# Fitting an antibody to an HTH iclR-type domain

This site asks a binder to handle mixed chemistry: aromatic rings and exposed backbone lie among charged side chains, and covering one kind of group means approaching the others. The target is an HTH iclR-type domain-containing protein from Chloroflexota, possibly just one domain of it, and the binder is an antibody Fv.

Target sequence: MARKHRLQRLEKIYQAVVDHPGEHPGRLAQLLGEPRSQITRTLPALEEHGYLLSEDEKGRLWPFEKKSR

Starting binder: VH: QVQLQQSDAELVKPGASVKISCKASGYTDRIIFIHWVKQKPEQGLEWIGYIGILLGTTKYNEKFKGKATLTADKSSSTAYMQLNSLTSEDSAVYFCKMENGPYWGQGTTLTVSS VL: DIVMTQSQKFMSTSLGNRVSVTCKASQNVYFLVAWFQQKPGQSPKTLIYSASNRYSGVPDRFTGSGSGTDFTLTINNVQSEDLAEYFCQQLFSAPHTFGGGTKLEIK

Here is the predicted structure of the unmutated complex.
């Protein structure tokens, strides 16, 4: 049960990044009605479940891993 | 590792509806986003939309709104695409694909014939 | 809608050669481009995501490059099993449009 609710939050946040590529966590939080900290705390869990996100030097979130040089 | 199994080919008459399934095996406790793609013979690929299995949240290509309805059953990790008011223009192979990974379903051929 | 243009519909080559399949976006899609291989009578297979990242199991002779509007899939040391159609797709903005495809023939 707890695992299922955590996955649902992950899906919600991941979808927001997919729908709004290159957006700042604060703006995504506003769109979702969530605290900004919920967005940033969730990013490691998305990686653990095989969902790749990247953050650029301006703090913008991108879906799908960008290979760094 | 996810594998995607689609429902069998369909032969239907104009005006009917059809529901194509795409079962993702091995992912009952993971995030699954399924995309749907149309391929007509000798033509390219068209993106229809996606659905997240757990929340059922969808995004559609505007061209397919009203034609396609995406749903999901999270207990069976199965995505569905319903196509309504079928015409010969809907005859195609329809694929599902995972967002994360190289895998596509085997395709479901839809033939709309009077 | 963002238009993805693959200007060459057909390409012919010989075994061992290097070929490049190009794809041009009608506007900036950053790195959010994927490449697909579809062999005759088969489902597509994703080769490359995020412009340059290969999925596990994809031979390293397939490389993706580019960003912004201009993208290239390069096949080094072409093998007979590379006979296929290759498509690009942008994933920056819905609808996530595909290129028209490039059919690779082996002489």
């Amino acid at each position: 049960m707890a695992r299922k609710h955590r996955l649902q939050r992950l899906e919600k946040i991941y979808q927001a990044v997919v729908d709004h590529p290159g957006e700042h966590p604060g703006r995504l939080a506003q769109l979702l009605g969530e605290p900004r900290s919920q967005i940033t705390r969730t990013l490691p869990a998305l990686e653990e479940h095989g969902y790749l996100l990247s953050e650029d030097e301006k703090g913008r979130l991108w879906p799908f891993e960008k290979k760094s040089r | 590792q996810v594998q995607l199994q689609q429902s069998d080919a369909e032969l239907v008459k104009p005006g009917a509806s059809v529901k194509i399934s795409c079962k993702a095996s091995g992912y009952t406790d993971r995030i699954i986003f399924i995309h749907w793609v149309k391929q007509k013979p000798e033509q390219g690929l068209e993106w229809i939309g996606y659905i997240g299995i757990l929340l059922g949240t969808t995004k559609y290509n505007e061209k397919f709104k009203g034609k396609a309805t995406l749903t999901a059953d999270k207990s069976s990790s199965t995505a569905y695409m319903q196509l309504n008011s079928l015409t010969s223009e809907d005859s195609a192979v329809y694929f599902c694909k995972m967002e994360n990974g190289p895998y596509w379903g085997q395709g479901t051929t839809l033939t709309v014939s009077s | 809608d963002i238009v993805m243009t693959q200007s060459q519909k057909f390409m012919s080559t010989s075994l061992g050669n290097r070929v490049s399949v190009t794809c041009k976006a009608s506007q900036n899609v950053y790195f959010l481009v994927a490449w697909f291989q579809q062999k005759p009578g088969q489902s597509p297979k994703t080769l490359i995501y995020s412009a340059s990242n290969r999925y596990s199991g994809v031979p390293d002779r397939f490389t993706g490059s580019g960003s912004g509007t201009d993208f290239t899939l390069t096949i080094n040391n072409v093998q007979s099993e590379d006979l296929a159609e290759y498509f690009c797709q942008q994933l920056f903005s819905a609808p996530h449009t595909f290129g028209g495809g490039t059919k690779l023939e082996i002489k």

All structures and binding outcomes here are computed predictions, not laboratory measurements.

Binder residues are labelled heavy or light, and all others belong to the target. Numbering runs sequentially along each chain rather than following an antibody scheme. Initially, the heavy loops mainly meet the target helix around E11 and the region around Y51, while the light loops cover P21 and W62 through K66. Each mutant is made from the baseline, the best design so far, and compared with it.

## 1. Heavy R30I and N100Q

Q: Heavy R30 hydrogen-bonds to target H49's backbone; heavy N100 bonds to G50's backbone and touches Y51. Would heavy R30I with N100Q leave binding unaffected?

A: No, predicted binding rises, and this becomes the baseline. Heavy I30 rests against H49. Heavy Q100 hydrogen-bonds to Y14 and L52's backbone and contacts F64. Glutamine's longer reach may help, though neither swap is isolated.

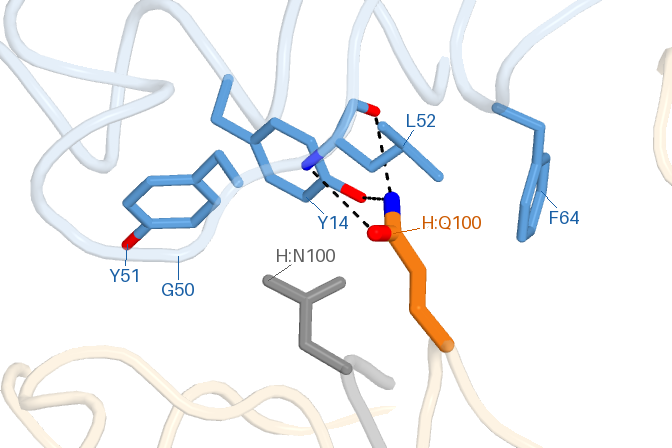
Heavy N100Q, with the old side chain gray, the new one orange, and target Y14, L52 and F64 blue. Dashes in these pictures mark polar contacts in a single prediction; a bond that most other predictions lack is treated as absent in the text.

## 2. Light L32I

Q: Light L32, in CDR-L1, lies against target P21, W62 and P63. What is expected from light L32I?

A: Probably unchanged binding, so the baseline stays. Isoleucine keeps those partners and adds F64, while light Y49 loses F64. The trade may simply balance.

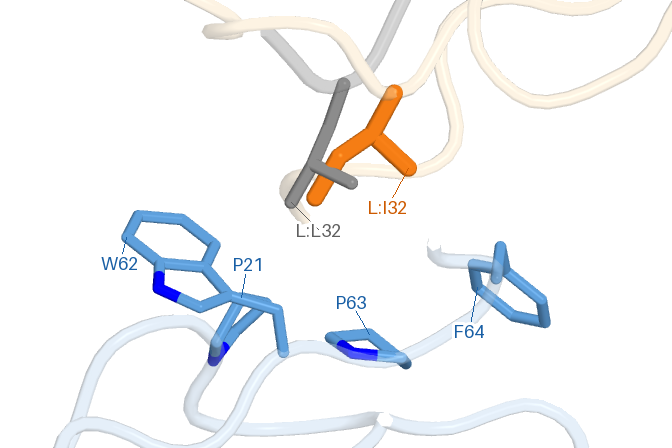
Light L32I beside target P21, W62, P63 and F64.

## 3. Heavy G52L and K59Y

Q: In CDR-H2, heavy G52 grazes target E11 and heavy K59 grazes D19. Are heavy G52L and K59Y worth making?

A: Probably not; binding is predicted to fall. Heavy L52 meets E11 and Q15, heavy Y59 remains peripheral, and heavy F33 loses E11. Leucine may crowd the space glycine leaves beside the helix.

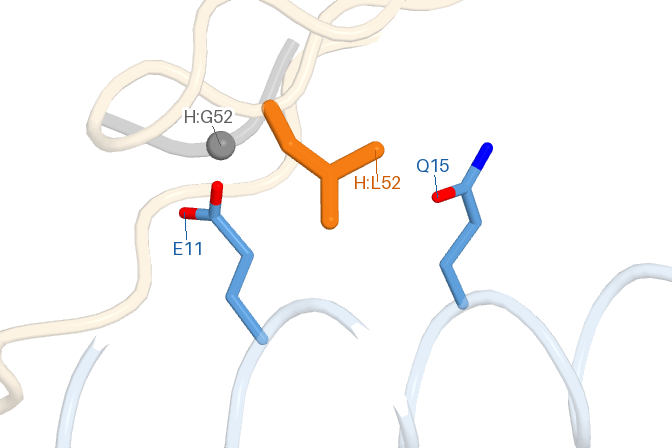
Heavy G52L beside target E11 and Q15.

## 4. Light L32Y

Q: Is it true that light L32Y, replacing the leucine against target P21, W62 and P63, would leave binding unaffected?

A: No, predicted binding drops sharply, and no reliable pose emerges. Since isoleucine is tolerated, tyrosine's ring is probably too large for this spot.

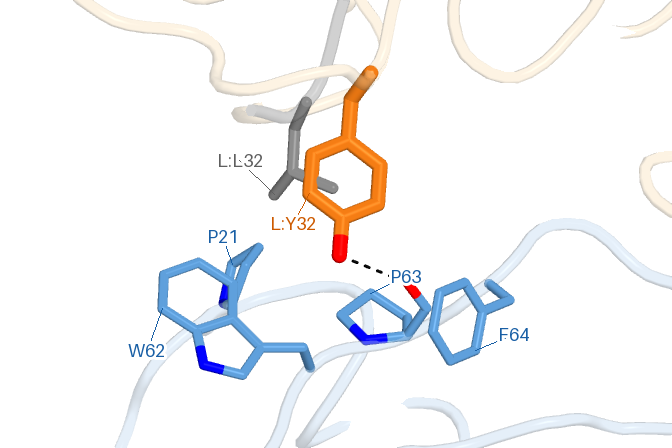
Light L32Y near target P21, W62, P63 and F64.

## 5. Heavy E99I; light F31Y, Y49V and S52A

Q: Heavy E99 hydrogen-bonds to target Y14. Light F31 touches W62 and K66, light Y49 touches F64, and light S52 skims S68. What should these swaps do?

A: Probably diminish binding greatly. Heavy I99 meets F64, light Y31 keeps its partners, and light A52 reaches K67. However, light V49 has no stable contact, and heavy positions 99 and 100 both lose hydrogen bonds to Y14. These losses plausibly outweigh the new packing.

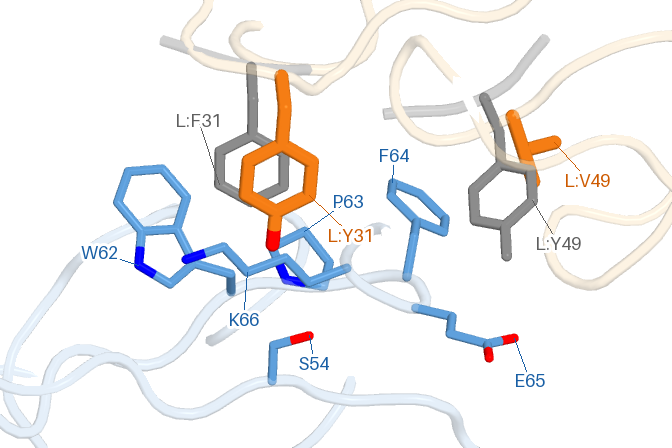
Light F31Y and Y49V near target W62, F64 and K66.

## 6. Heavy G52Y; light Y49F, N53W and R54Y

Q: Heavy G52 grazes target E11, and light Y49 touches F64. Light N53 hydrogen-bonds to the backbone of E65, K67 and S68; light R54 has no regular partner. Are these swaps worthwhile?

A: Probably not; a large fall in binding is predicted, with no dependable pose. Crowding or lost backbone bonds could be responsible.

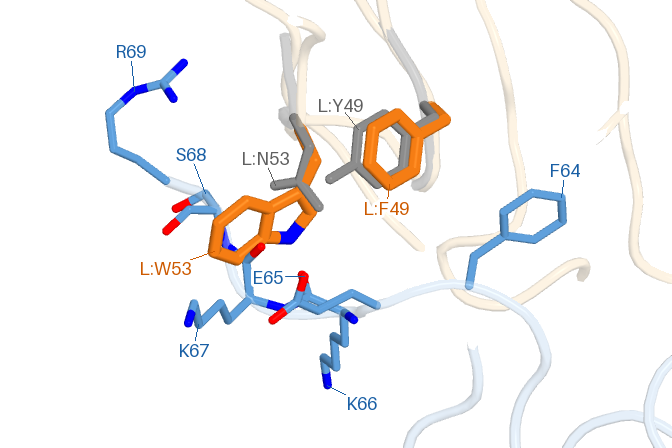
Light N53W and Y49F, laid onto the baseline pose, beside target F64 through R69.

## 7. Heavy Y50W and L55K; light S50T and F92Y

Q: Heavy Y50 hydrogen-bonds to target Q15 and D19, and heavy L55 contacts Q8 and E11. Light S50 bonds to E65's backbone, and light F92 touches P21. Would these swaps leave binding unaffected?

A: No, predicted binding falls steeply, and the pose is uncertain. Tryptophan lacks tyrosine's hydroxyl, one possible cause among several.

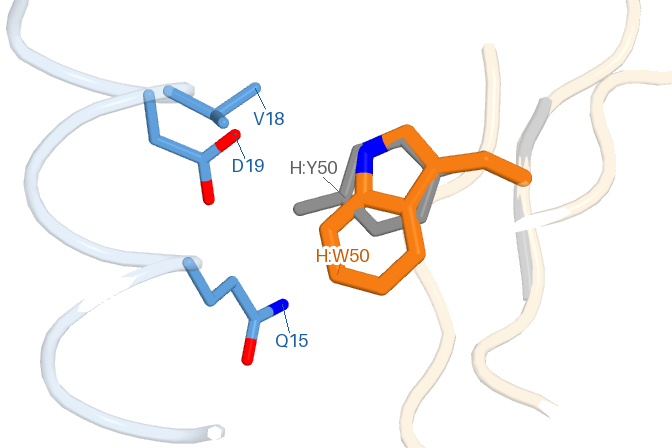
Heavy Y50W, laid onto the baseline pose, near target Q15, V18 and D19.

## 8. Heavy L55F and Q100E; light L32V and S50Y

Q: Heavy L55 contacts target Q8 and E11; heavy Q100 hydrogen-bonds to Y14 and L52. Light L32 touches P21, W62 and P63; light S50 bonds to E65. What outcome is expected?

A: Probably unchanged binding, so the baseline stays. In a shifted pose, heavy F55 adds K4 and L7, and light Y50 bonds to P63's backbone and touches K66. Heavy E100 keeps only F64, and light V32 only W62. Gains and losses may cancel.

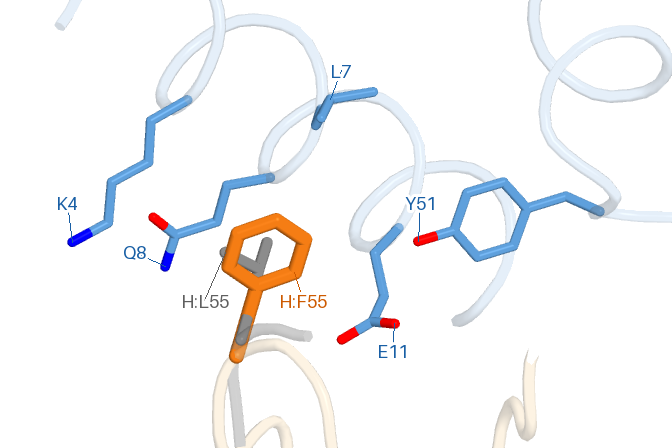
Heavy L55F beside target K4, L7, Q8 and E11.

## 9. Heavy E99Q

Q: Heavy E99, in CDR-H3, leans on target Y14 and hydrogen-bonds to it. Is heavy E99Q worth it?

A: Probably, yes. A gain in binding is predicted, and the swap joins the baseline. The pose shifts: heavy Q99 hydrogen-bonds to Q15, and heavy I30 engages Y51. A neutral amide is probably cheaper to bury than a carboxylate and, unlike isoleucine, can still form side-chain hydrogen bonds.

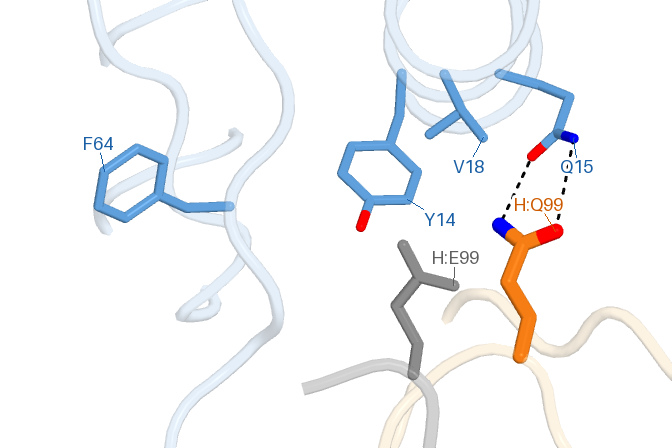
Heavy E99Q among target Y14, Q15, V18 and F64.

## 10. Heavy L54H and G101F; light Y30W and F31Y

Q: Heavy L54 touches target L7, and heavy G101 skims E65. Light Y30 and F31 share W62, the latter also touching F64. Would binding be unaffected by these swaps?

A: No, a large drop is predicted. The binder shifts, heavy I30 loses Y51, and heavy F101 only brushes G50. Light W30 keeps W62, heavy H54 adds Q8 and E11, and light Y31 hydrogen-bonds to S54. These contacts do not explain so large a loss.

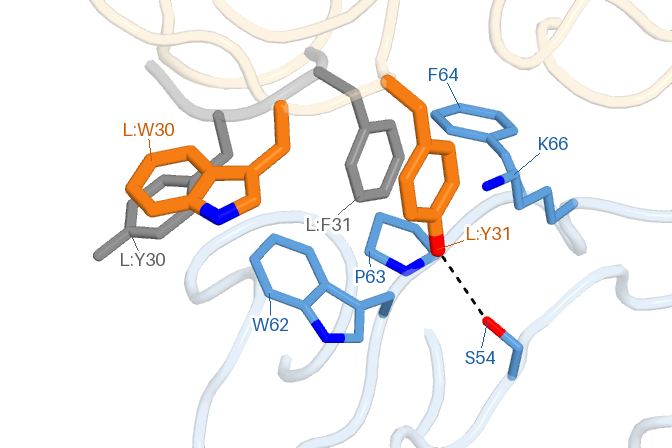
Light F31Y and Y30W near target S54, W62 and K66.

## 11. Heavy I32G

Q: Heavy I32, in CDR-H1, has no lasting target contact. What is expected from heavy I32G?

A: Probably unchanged binding, and the baseline stays. Heavy G32 grazes Y51. As the pose moves, heavy F33 gains Y14 and V18 while heavy I31 loses L10 and E11. The isoleucine seems dispensable.

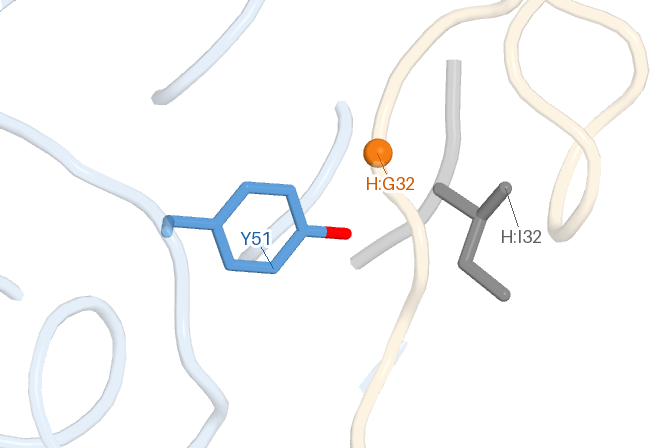
Heavy I32G near target Y51, with the old binder laid onto the new pose.

## 12. Heavy I30R, I53V and G101T; light Y55V

Q: Heavy I30 touches target L7, H49 and Y51; heavy I53 lacks a steady partner. Heavy G101 skims E65, to which light Y55 hydrogen-bonds. Is this mutant worthwhile?

A: Probably not; predicted binding falls sharply, without a trustworthy pose. Arginine may suit these largely nonpolar neighbours poorly, and valine cannot replace tyrosine's hydrogen bond, but neither explanation is tested alone.

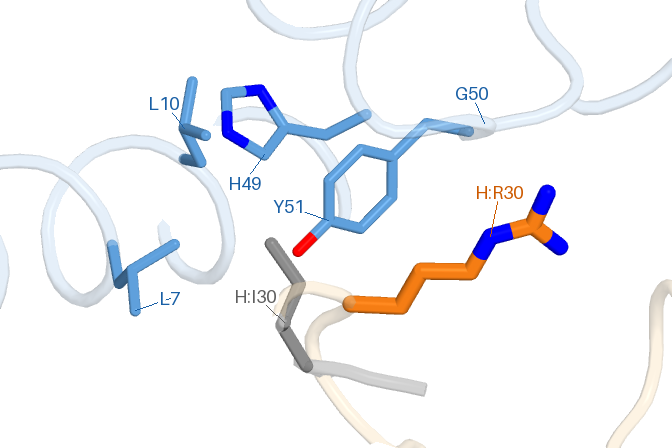
Heavy I30R near target L7, H49 and Y51.

## 13. Heavy I31P; light Y30W

Q: Heavy I31 contacts target L10, E11, Y14 and Y51, with its backbone bonded to Y51. Light Y30 touches W62. Would these swaps leave binding unaffected?

A: No, predicted binding drops. The pose shifts, and light W30 adds R60, but heavy P31 keeps only its packing against Y51. Proline's rigid ring and missing backbone NH may disturb the loop.

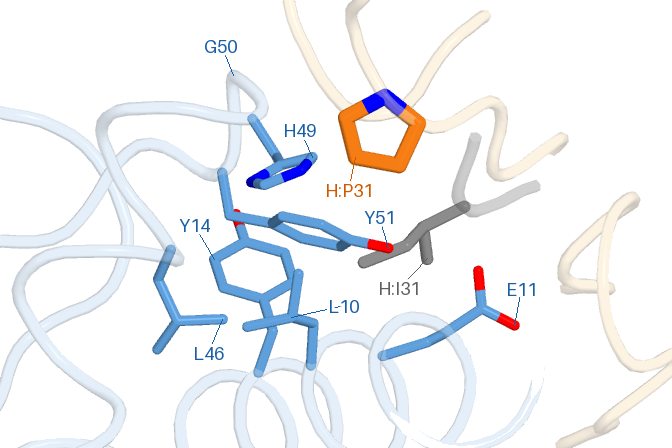
Heavy I31P among target L10, E11, Y14 and Y51.

## 14. Heavy L55G; light F92L

Q: Heavy L55 lies across target Q8, E11 and K12, and light F92 covers P21. What is expected from shrinking both?

A: Probably much weaker binding, with no convincing pose. Lost hydrophobic cover is a likely cause, at either position or both.

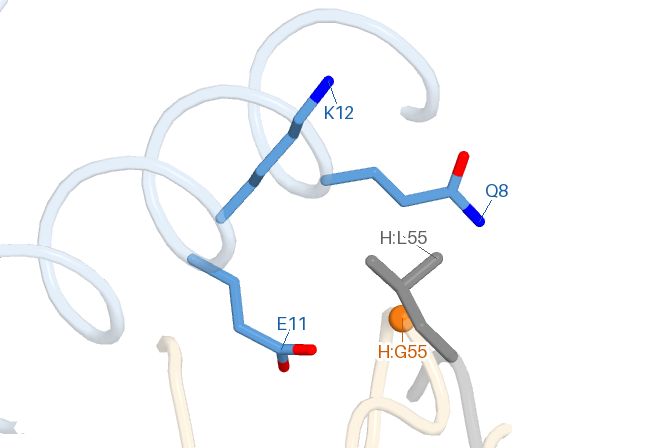
Heavy L55G beside target Q8, E11 and K12.

## 15. Heavy I32G, F33L and I53V; light Y30H

Q: Heavy I32 and I53 lack steady partners, heavy F33 touches target E11 and Q15, and light Y30 touches W62. Are these swaps worth making?

A: Probably, yes. Binding is predicted to improve, and all four enter the baseline. Heavy L33 meets Y14 and V18, heavy G32 grazes E11, and light H30 keeps W62. In the shifted pose, the backbones of heavy V53, L54 and L55 hydrogen-bond to target E11. Smaller side chains may together let CDR-H2 settle around that carboxylate.

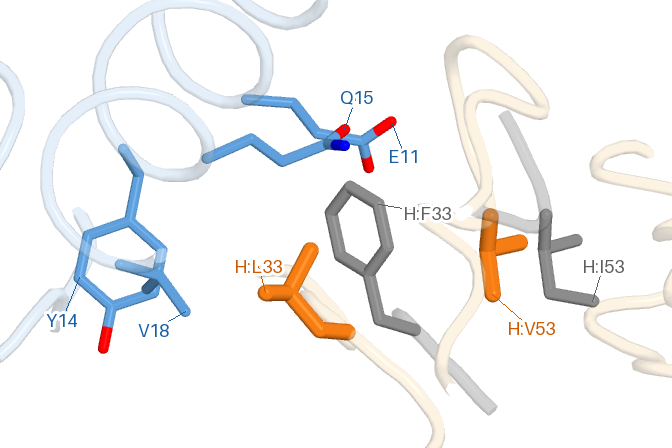
Heavy F33L and I53V beside target E11, Y14, Q15 and V18.

## 16. Heavy D29H

Q: Heavy D29 rests against target H49. Is it true that heavy D29H would leave binding unaffected?

A: Yes, predicted binding is essentially unaffected, and the baseline stays. Heavy H29 bonds to H49's backbone and adds G50, while light N53 loses its bond to S68, perhaps offsetting the gain.

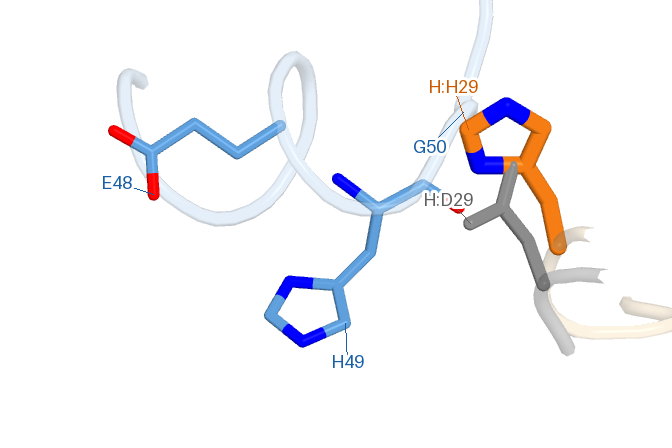
Heavy D29H beside target E48, H49 and G50.

## 17. Heavy L33Q; light L32I

Q: Heavy L33 touches target Y14 and V18; light L32 touches P21, W62 and P63. What is the expected outcome of these swaps?

A: Probably diminished binding. Heavy Q33 contacts Q15 instead, heavy Q99 loses Y14, and light I32 meets W62 and F64. Light L32I alone is neutral on an earlier baseline, so the polar glutamine is the likelier cause.

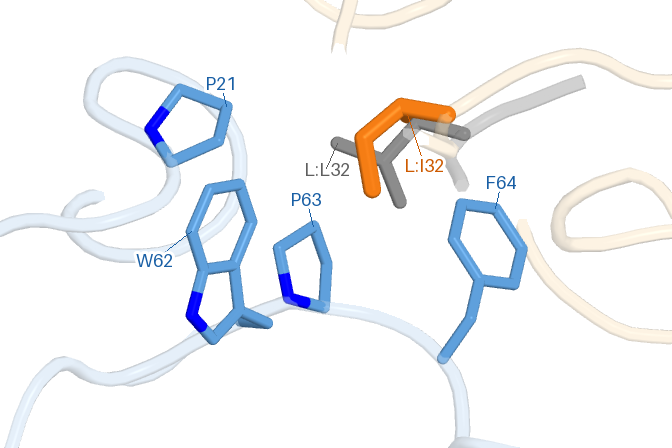
Light L32I near target P21, W62, P63 and F64.

## The resulting design

Mutant 15 is the best overall, with a confidently modelled interface and far better predicted binding than the start. It carries heavy R30I, I32G, F33L, I53V, E99Q and N100Q, plus light Y30H.

Final binder: VH: QVQLQQSDAELVKPGASVKISCKASGYTDIIGLIHWVKQKPEQGLEWIGYIGVLLGTTKYNEKFKGKATLTADKSSSTAYMQLNSLTSEDSAVYFCKMQQGPYWGQGTTLTVSS VL: DIVMTQSQKFMSTSLGNRVSVTCKASQNVHFLVAWFQQKPGQSPKTLIYSASNRYSGVPDRFTGSGSGTDFTLTINNVQSEDLAEYFCQQLFSAPHTFGGGTKLEIK

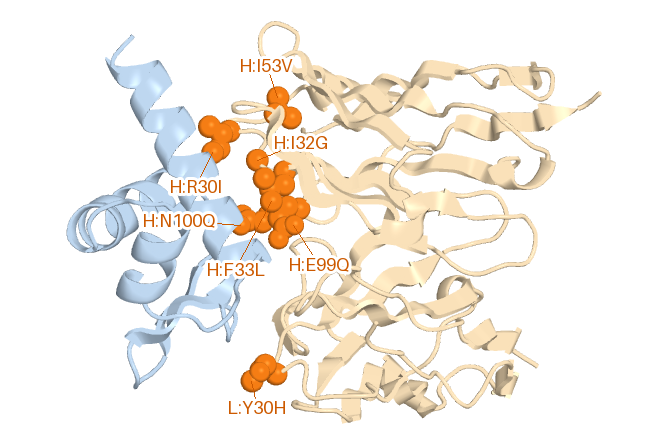
The final complex, with the target pale blue, the binder pale orange, and side chains that differ from the start as orange spheres.

## What this target wants

Along the target helix, the predictions favor a CDR-H2 backbone that hydrogen-bonds to E11 through heavy positions 53 to 55, with hydrophobic side chains at heavy 54 and 55. Leucine at heavy 33 covers Y14 and V18, and heavy Y50 supplies a hydrogen bond to D19.

Around target Y14, Y51 and F64, they favor neutral residues: glutamines at heavy 99 and 100, and isoleucine at heavy 30. Only heavy E99Q shows its predicted benefit in isolation.

On the light chain, they favor a medium aliphatic residue at position 32, aromatic cover from light F31, Y49 and F92, and small polar residues at light 50 and 53 to meet the target's backbone.

The clearest swap to avoid is light L32Y. Combined swaps also argue, less firmly, against bulk at heavy 52, proline at heavy 31, glutamine at heavy 33, and glycine or lysine at heavy 55. Overall, the predictions favor side chains that fit the available space and preserve hydrogen bonds over larger ones that merely add contact.